# Side-chain edits in a minibinder against a DUF7674 family protein

The target is a DUF7674 family protein from the Chryseobacterium group.

Target sequence: MNKLNEEKAVEYIKQSFPKMESEIFSISGEHNFGCVLQLMVDRTKMLLDESNLFEIIEVIKKTEWIYKNGNSYVRYMIENIFVLCFNSLKKRAQTQQWKIIEQEICSDFLTIYNHQTQNNKMINSNY

Starting binder: MKTLEDLVRFYHSAVRSGMPLSEILEYAEEHFLADDDASEEIKSFIEYLRFRNDNEDIYPFDFL

In silico complex, binder last:
């Protein structure tokens, strides 16, 4: 019954990732779930450049938990900011890195991602 | 009455057509915030767009 709203989702992220807490505090959108999700996307790309796949998987797992427990707004923002970035993450990753990451993504996120990819004439963006 | 779904649909369509983020933000502010009765969800998403526009050099805008 107690679905996470935007504020509670941000609080959960701060508690789950203490390293992000100071970064979140420093932005104008510190209480805005979309802004915090963008920081998570950017952190995930940074972790990929560092080959820190364990931390990437932890980001994905915690975001999956938020998705399962979030209200309709929280879920919608995760789909349209975080899951939508999986294509960008895949293009950035080495094949072996993505293979490891993909194996840890839950079926809900893979279903969303695959639907986004099948409609990916939208993702080719300018055409 | 405009909805969050309308705003997000516009955003995705605009990104696909190559519209710059500054223009997307301007349109969103003009057409979704014009009235005082915009939902908190709409306000929150537009705050997100402004955040991205203001911080593009740190958080590069790219279509995912």
């Amino acid at each position: 019954m107690n679905k996470l709203n935007e504020e509670k989702a941000v609080e959960y992220i701060k508690q789950s990732f203490p390293k992000m807490e100071s970064e979140i505090f420093s932005i104008s959108g510190e209480h805005n779930f979309g802004c915090v999700l963008q920081l998570m996307v950017d952190r995930t790309k940074m972790l990929l450049d560092e080959s820190n796949l364990f931390e990437i998987i932890e980001v994905i797992k915690k975001t999956e938990w938020i998705y399962k427990n979030g209200n309709s707004y929280v879920r919608y923002m995760i789909e349209n900011i975080f899951v939508l970035c999986f294509n960008s993450l895949k293009k950035r990753a080495q094949t072996q890195q993505w293979k490891i990451i993909e194996q840890e993504i839950c079926s809900d996120f893979l279903t969303i991602y695959n639907h986004q990819t099948q409609n990916n004439k939208m993702i080719n963006s300018n055409y | 009455m405009k909805t969050l779904e309308d705003l997000v649909r516009f955003y995705h369509s605009a990104v696909r057509s190559g519209m710059p983020l500054s223009e997307i933000l301007e349109y969103a502010e003009e057409h979704f915030l014009a009235d005082d009765d915009a939902s908190e969800e709409i306000k929150s998403f537009i705050e997100y767009l402004r955040f991205r526009n203001d911080n593009e050099d740190i958080y590069p805008f790219d279509f995912l």

Every structure and binding outcome here is a computed prediction, with no measurement behind it.

## Helix 3 of the binder

The first edit is Tyr48Arg. The binder's Tyr48 lies against target Gly34, Cys35 and Ile81 and hydrogen-bonds to Gln38. What the edit does is sharply reduce predicted binding. No reliable pose emerges, probably because a flexible, charged chain replaces a ring on a largely nonpolar patch. The starting binder remains the parent sequence, the best so far and the basis for the next variant.

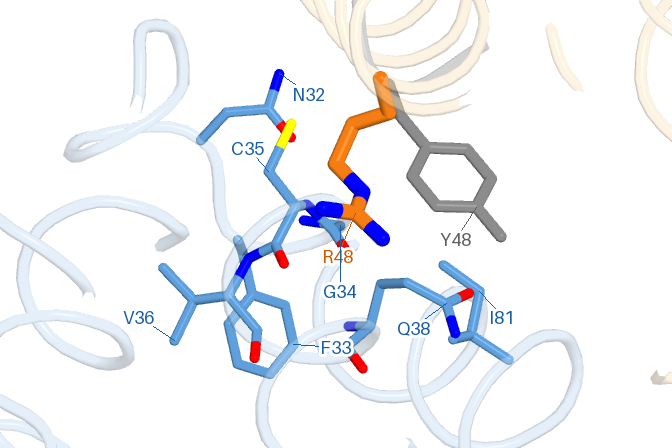
Tyr48Arg laid onto the earlier pose near target Gly34, Cys35, Gln38 and Ile81, with the old side chain gray, the new one orange and target residues blue. Dashes in these pictures mark polar contacts in a single prediction; the description keeps to bonds found in a majority of the models.

One turn along, Phe51Met replaces a ring resting on target Ile27, Cys35 and Gln38. Compared with the parent sequence, this variant shows a large loss of predicted affinity. It has no dependable pose either, suggesting that hydrophobicity alone is insufficient here.

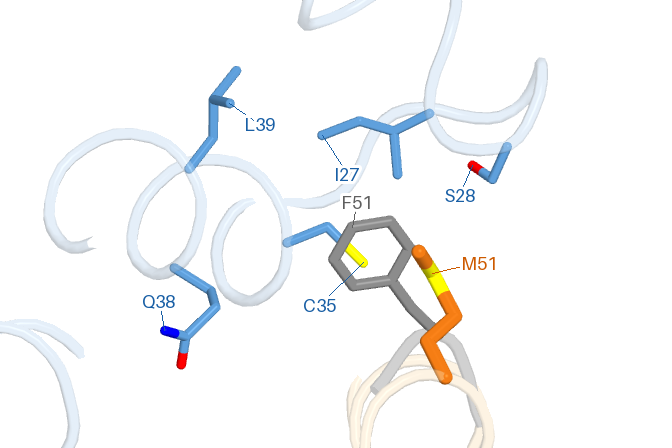
Phe51Met with target Ile27, Cys35, Gln38 and Leu39.

Ser44Lys changes a residue that hydrogen-bonds to target Glu6, Asn32 and Tyr73. Under this edit, predicted affinity goes up, and it is carried forward. Lysine keeps a backbone hydrogen bond to Asn32 and forms a salt bridge with Glu6. Charge pairing may help, but the pose also shifts: binder His12 now meets target Leu84, Tyr48 settles against Gln38, and Glu47 eases away from Asn32.

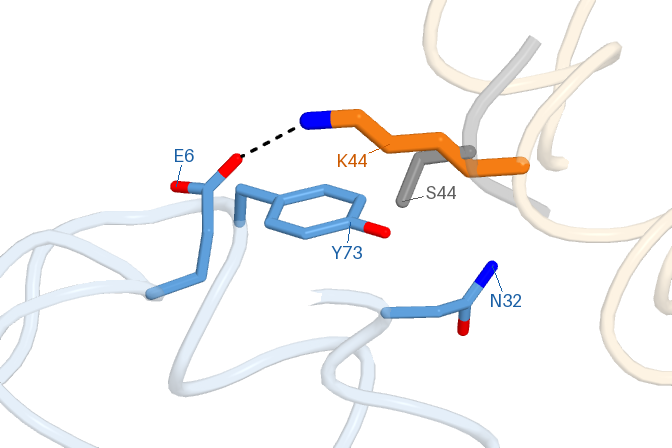
Ser44Lys with target Glu6, Asn32 and Tyr73.

Next comes Phe51Trp, where phenylalanine now touches target Ile27, Cys35 and Leu39. This variant is predicted to bind better and becomes the parent sequence. The indole covers those residues plus Gln38, to which binder Arg52 gains a hydrogen bond. Taken with the methionine result, this suggests the site favors a broad aromatic face.

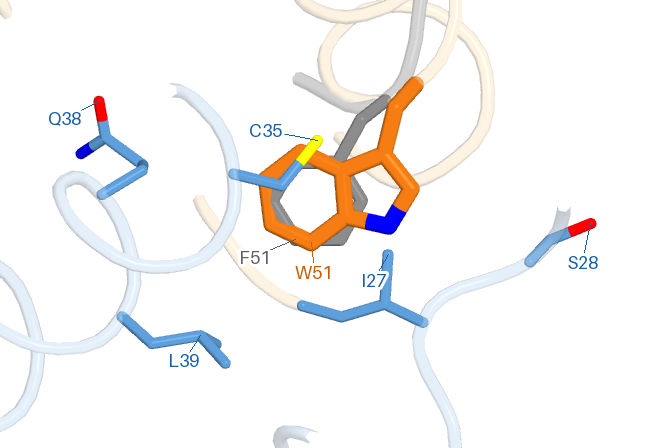
Phe51Trp with target Ile27, Cys35, Gln38 and Leu39.

Phe45His alters the ring lying on target Met77. In the modelled complex, the variant binds less favorably than the parent sequence. Histidine still reaches Met77, while binder Arg16 loses contact with target Asn120. A smaller, more polar ring is probably a poorer partner for methionine.

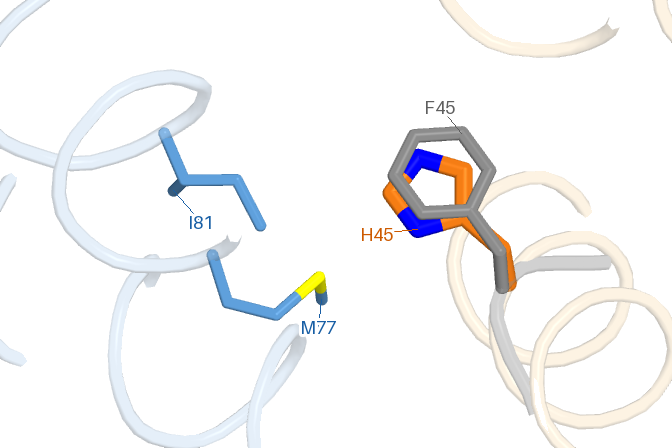
Phe45His with target Met77 and Ile81.

## Helix 3 and the C-terminal loop

Lys44Tyr and Phe63Tyr come together. Lys44 holds the links to target Glu6 and Asn32, and Phe63, in the loop, leans on target Leu84. The predicted effect on affinity is strongly detrimental. No credible pose is found. Tyrosine cannot supply the charge at 44 and brings a hydroxyl to a nonpolar contact at 63, so either edit could be responsible.

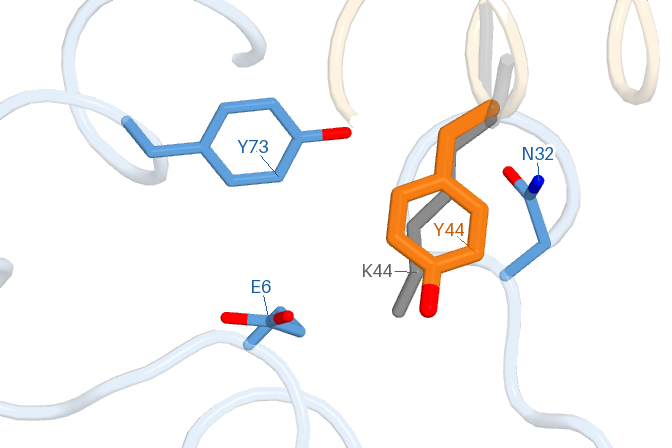
Lys44Tyr with target Glu6, Asn32 and Tyr73.

Glu41Arg reverses the charge of a helix 3 residue lying against target Tyr73. It leaves predicted binding about where it was, and the parent sequence stays. Arginine also rests on Tyr73, so this contact may depend more on the side chain's carbon stem than its charge. The salt bridge from binder Lys44 to target Glu6 disappears, which suggests it is not indispensable.

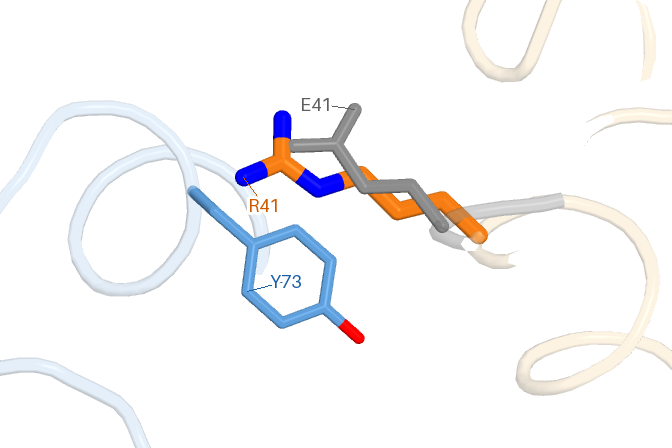
Glu41Arg with target Tyr73.

Leu64Asn changes the terminal residue, whose backbone hydrogen-bonds to target Lys91. Relative to the parent sequence, predicted affinity is essentially unchanged, and the edit is set aside. Asparagine only grazes target Asn87, Ser88 and Lys91, and binder Arg16 slips off target Asn120. The leucine side chain seems to contribute little.

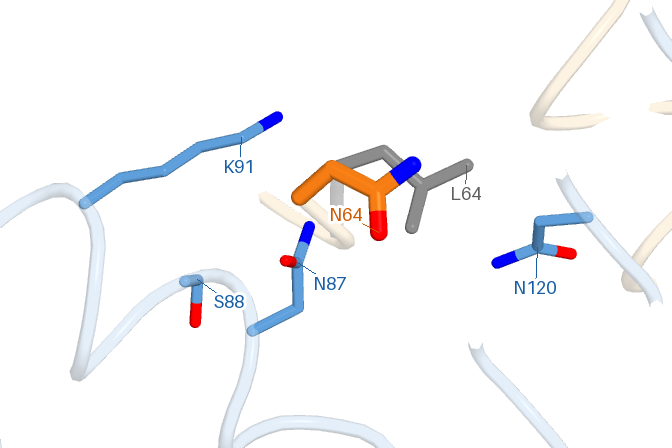
Leu64Asn with target Asn87, Ser88, Lys91 and Asn120.

## Helix 1 and the wider interface

The next variant combines His12Gln, Arg52Leu and Pro60Thr. His12, in helix 1, touches target Asn80 and Leu84; Arg52 lies against and hydrogen-bonds to target Gln38; Pro60, in the loop, has no regular partner. With these edits, predicted affinity rises, and all three are kept. Gln12 hydrogen-bonds to Asn80 while staying on Leu84, Leu52 keeps only the packing against Gln38, and Thr60 brushes Gln38, Asp42 and Lys45. The amide pairing with Asn80 is a plausible contributor, but no variant isolates it.

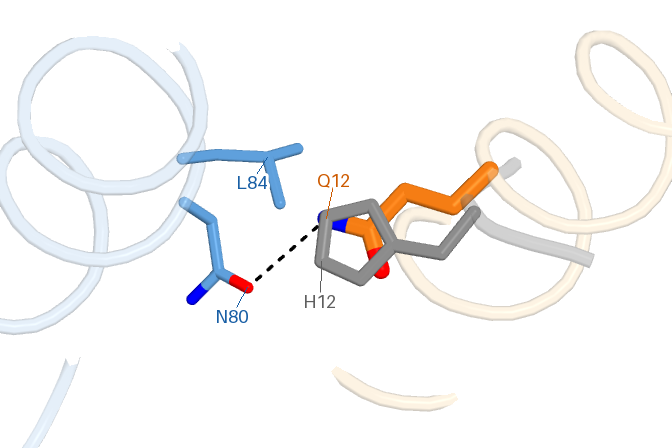
His12Gln with target Asn80 and Leu84.

Leu4Met is paired with Tyr59Lys. Leu4, in helix 1, sits against target Tyr73 and Tyr76, and the loop's Tyr59 against target Leu39 and Asp42. This variant is expected to bind far worse. Met4 retains only Tyr73, and Lys59 finds no lasting partner, even in the acidic Asp42. Binder Val15 picks up target Leu84, but Gln12 loses it and Trp51 loses Leu39. Poorer packing at either edited site could explain the drop.

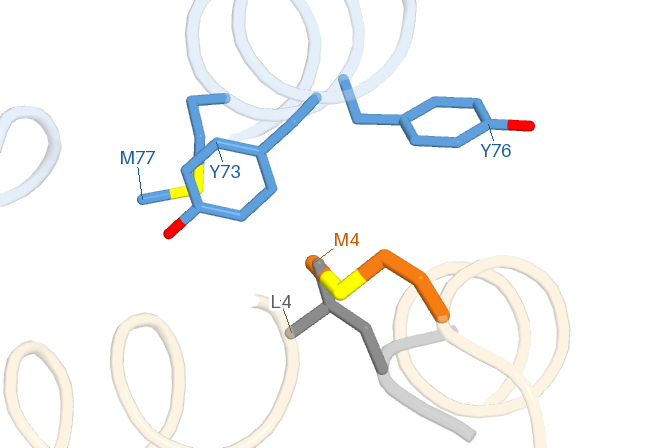
Leu4Met with target Tyr73, Tyr76 and Met77.

Back in helix 3, Tyr48Leu removes the ring on target Gly34, Cys35 and Ile81, along with its hydrogen bond to Gln38. In the model, the variant binds much less favorably than the parent sequence. It adopts no trustworthy pose. Like arginine, leucine lacks the flat ring and hydroxyl that appear to suit this site.

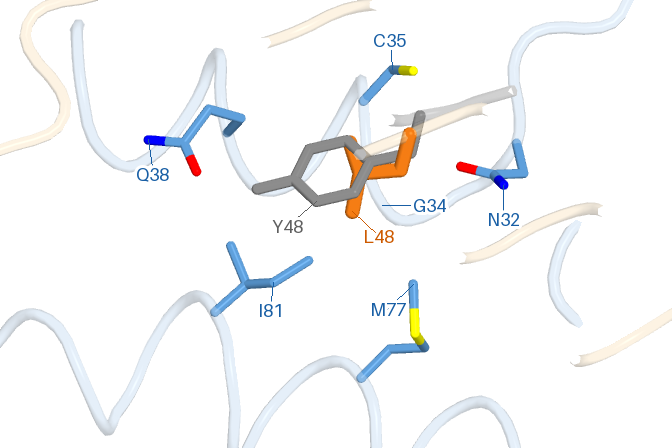
Tyr48Leu with target Gly34, Cys35, Gln38 and Ile81.

Glu5Ile, Glu47Phe and Trp51Met are tried together. The glutamates only skim target Tyr76 and Asn32, respectively, whereas Trp51 covers target Cys35, Gln38 and Leu39. The expected effect on affinity is a large loss. The binder takes a different pose, with Ile5 on target Tyr127 and neither Phe47 nor Met51 making a stable contact. Methionine at 51 is the leading suspect, given its earlier result alone.

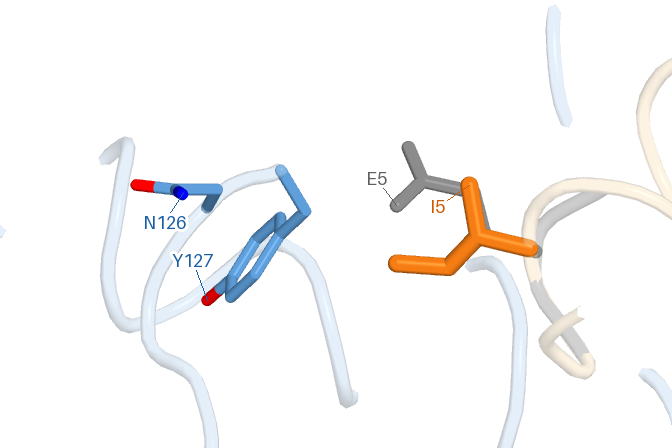
Glu5Ile with target Asn126 and Tyr127, the old binder laid onto the new pose.

## The loop and the contacts along the helices

Phe61Val accompanies Leu64Asn, at two loop positions with no consistent target contact in the current parent sequence. Together they boost predicted binding, and both are carried forward. Val61 makes no regular contact, while Asn64 forms backbone hydrogen bonds to target Asn87 and Lys91; binder Asp62 loses its salt bridge to target Lys45. The loop may be settling differently. Leu64Asn alone was neutral in an earlier background, so neither edit can take the credit.

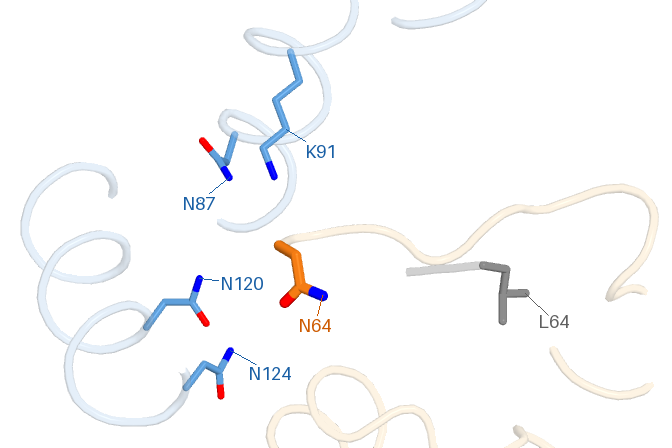
Leu64Asn with target Asn87, Lys91, Asn120 and Asn124, the old binder laid onto the new pose.

Arg16Val is combined with Tyr48Leu. Arg16, in helix 1, touches and hydrogen-bonds to target Asn120; Tyr48 spans target Gly34, Cys35, Gln38 and Ile81. Against the parent sequence, the variant loses predicted affinity. Val16 merely grazes Asn124, and Leu48 keeps only Gly34 and Cys35. Binder Arg9 gains a hydrogen bond to target Asn80, but the loop lets go of target Ser88 and Asn87. Leucine's shorter reach fits its earlier result, though Arg16Val may contribute.

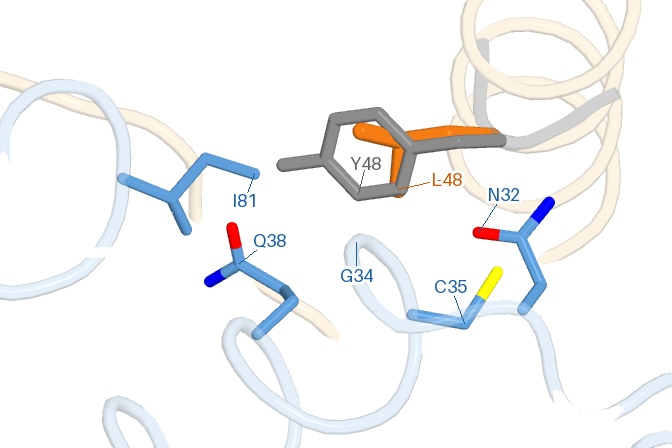
Tyr48Leu with target Gly34, Cys35, Gln38 and Ile81.

Phe45Pro replaces the helix 3 ring on target Met77. Under this edit, predicted affinity falls steeply. No convincing pose remains. Proline removes the aromatic contact and, lacking a backbone NH, probably disturbs the helix as well.

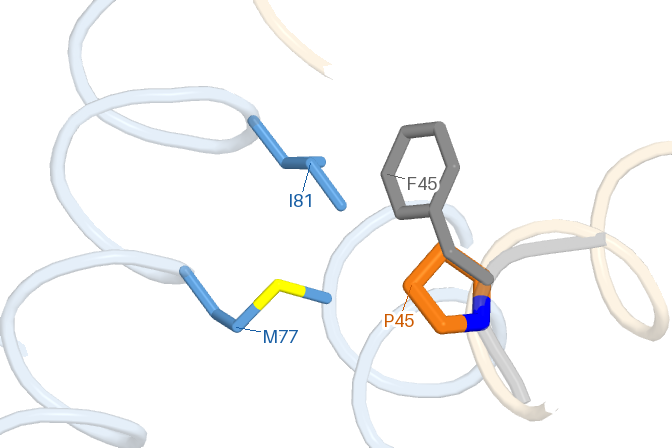
Phe45Pro laid onto the earlier pose, with target Met77 and Ile81.

## The end of helix 3 and positions off the interface

Ile58Lys changes a helix 3 residue that only brushes target Asp42. This variant is predicted to bind about the same and is not kept. Lysine stays just as peripheral, apparently too loosely placed to form a salt bridge.

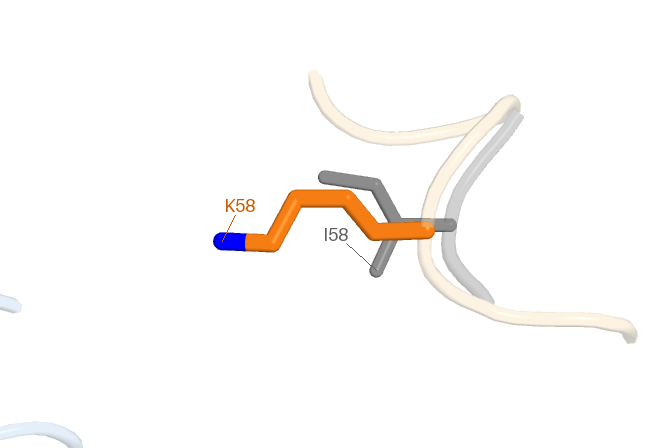
Ile58Lys, with no target residue close enough to be drawn.

His31Asn, at a helix 2 position with no regular target partner, is tried with Ile58Lys, on the fringe of target Asp42. The modelled variant binds about as favorably as the parent sequence, which stays. Asn31 makes no stable contact and Lys58 again just skims Asp42, so the interface probably changes little.

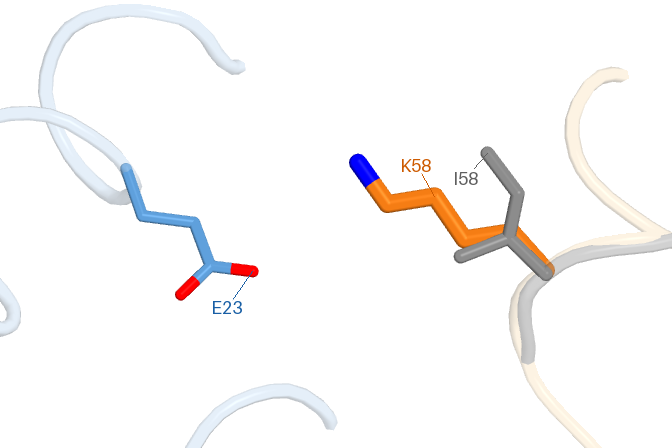
Ile58Lys with target Glu23.

Ile46Val and Asn53Ala, at helix 3 positions without persistent target contacts, are also tried with Ile58Lys, at the edge of target Asp42. No real effect on affinity is expected, and the edits are dropped. None of the new residues engages the target consistently, which likely explains the tolerance, although binder Asp62 loses its packing against target Ser88.

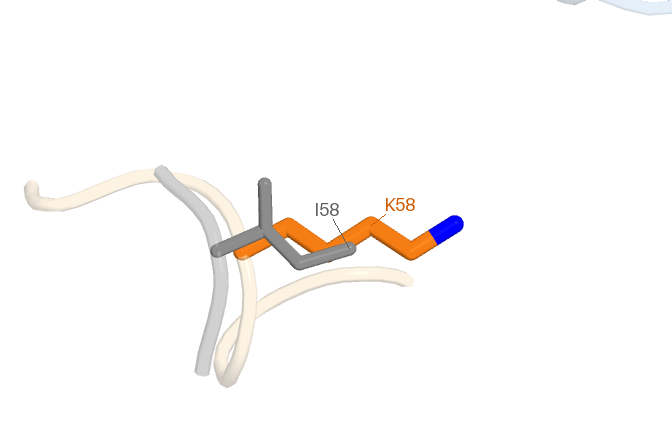
Ile58Lys, with no target residue near enough to show.

## What the target wants from a binder

The best design carries His12Gln, Ser44Lys, Phe51Trp, Arg52Leu, Pro60Thr, Phe61Val and Leu64Asn. It is predicted to bind far better than the starting binder, with a confidently modelled interface.

Final binder: MKTLEDLVRFYQSAVRSGMPLSEILEYAEEHFLADDDASEEIKKFIEYLRWLNDNEDIYTVDFN

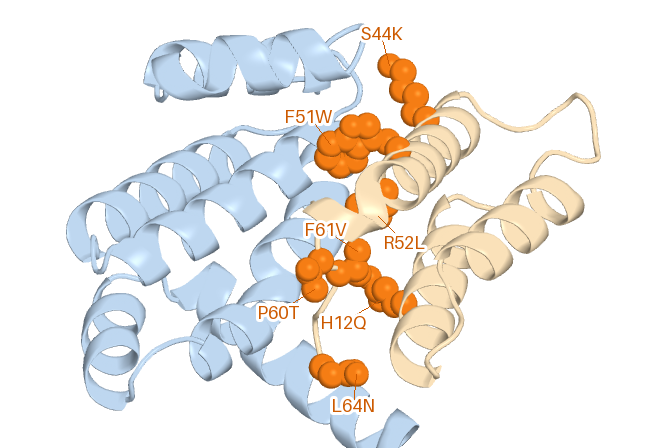
The final complex, with the target pale blue, the binder pale orange and side chains that differ from the start as orange spheres.

Above all, the predictions favor aromatic side chains on binder helix 3: phenylalanine at 45 against target Met77, tyrosine at 48 across Gly34, Cys35 and Ile81 with a hydrogen bond to Gln38, and tryptophan at 51 over Ile27, Cys35, Gln38 and Leu39. At 44 they prefer lysine, near target Glu6, to serine.

The evidence around that core is less direct, coming from combined edits. It favors keeping binder Leu4 against target Tyr73 and Tyr76, Tyr59 against Leu39 and Asp42, and Phe63 against Leu84. Polar links complete the modelled interface: binder Gln12 to target Asn80, Arg16 to Asn120, and the loop's backbone to Asn87, Ser88 and Lys91.

Binder positions 31, 41, 46, 53 and 58 tolerate the edits tried without a predicted gain. The predictions argue against trading the core rings for nonaromatic side chains, and against histidine or proline at 45.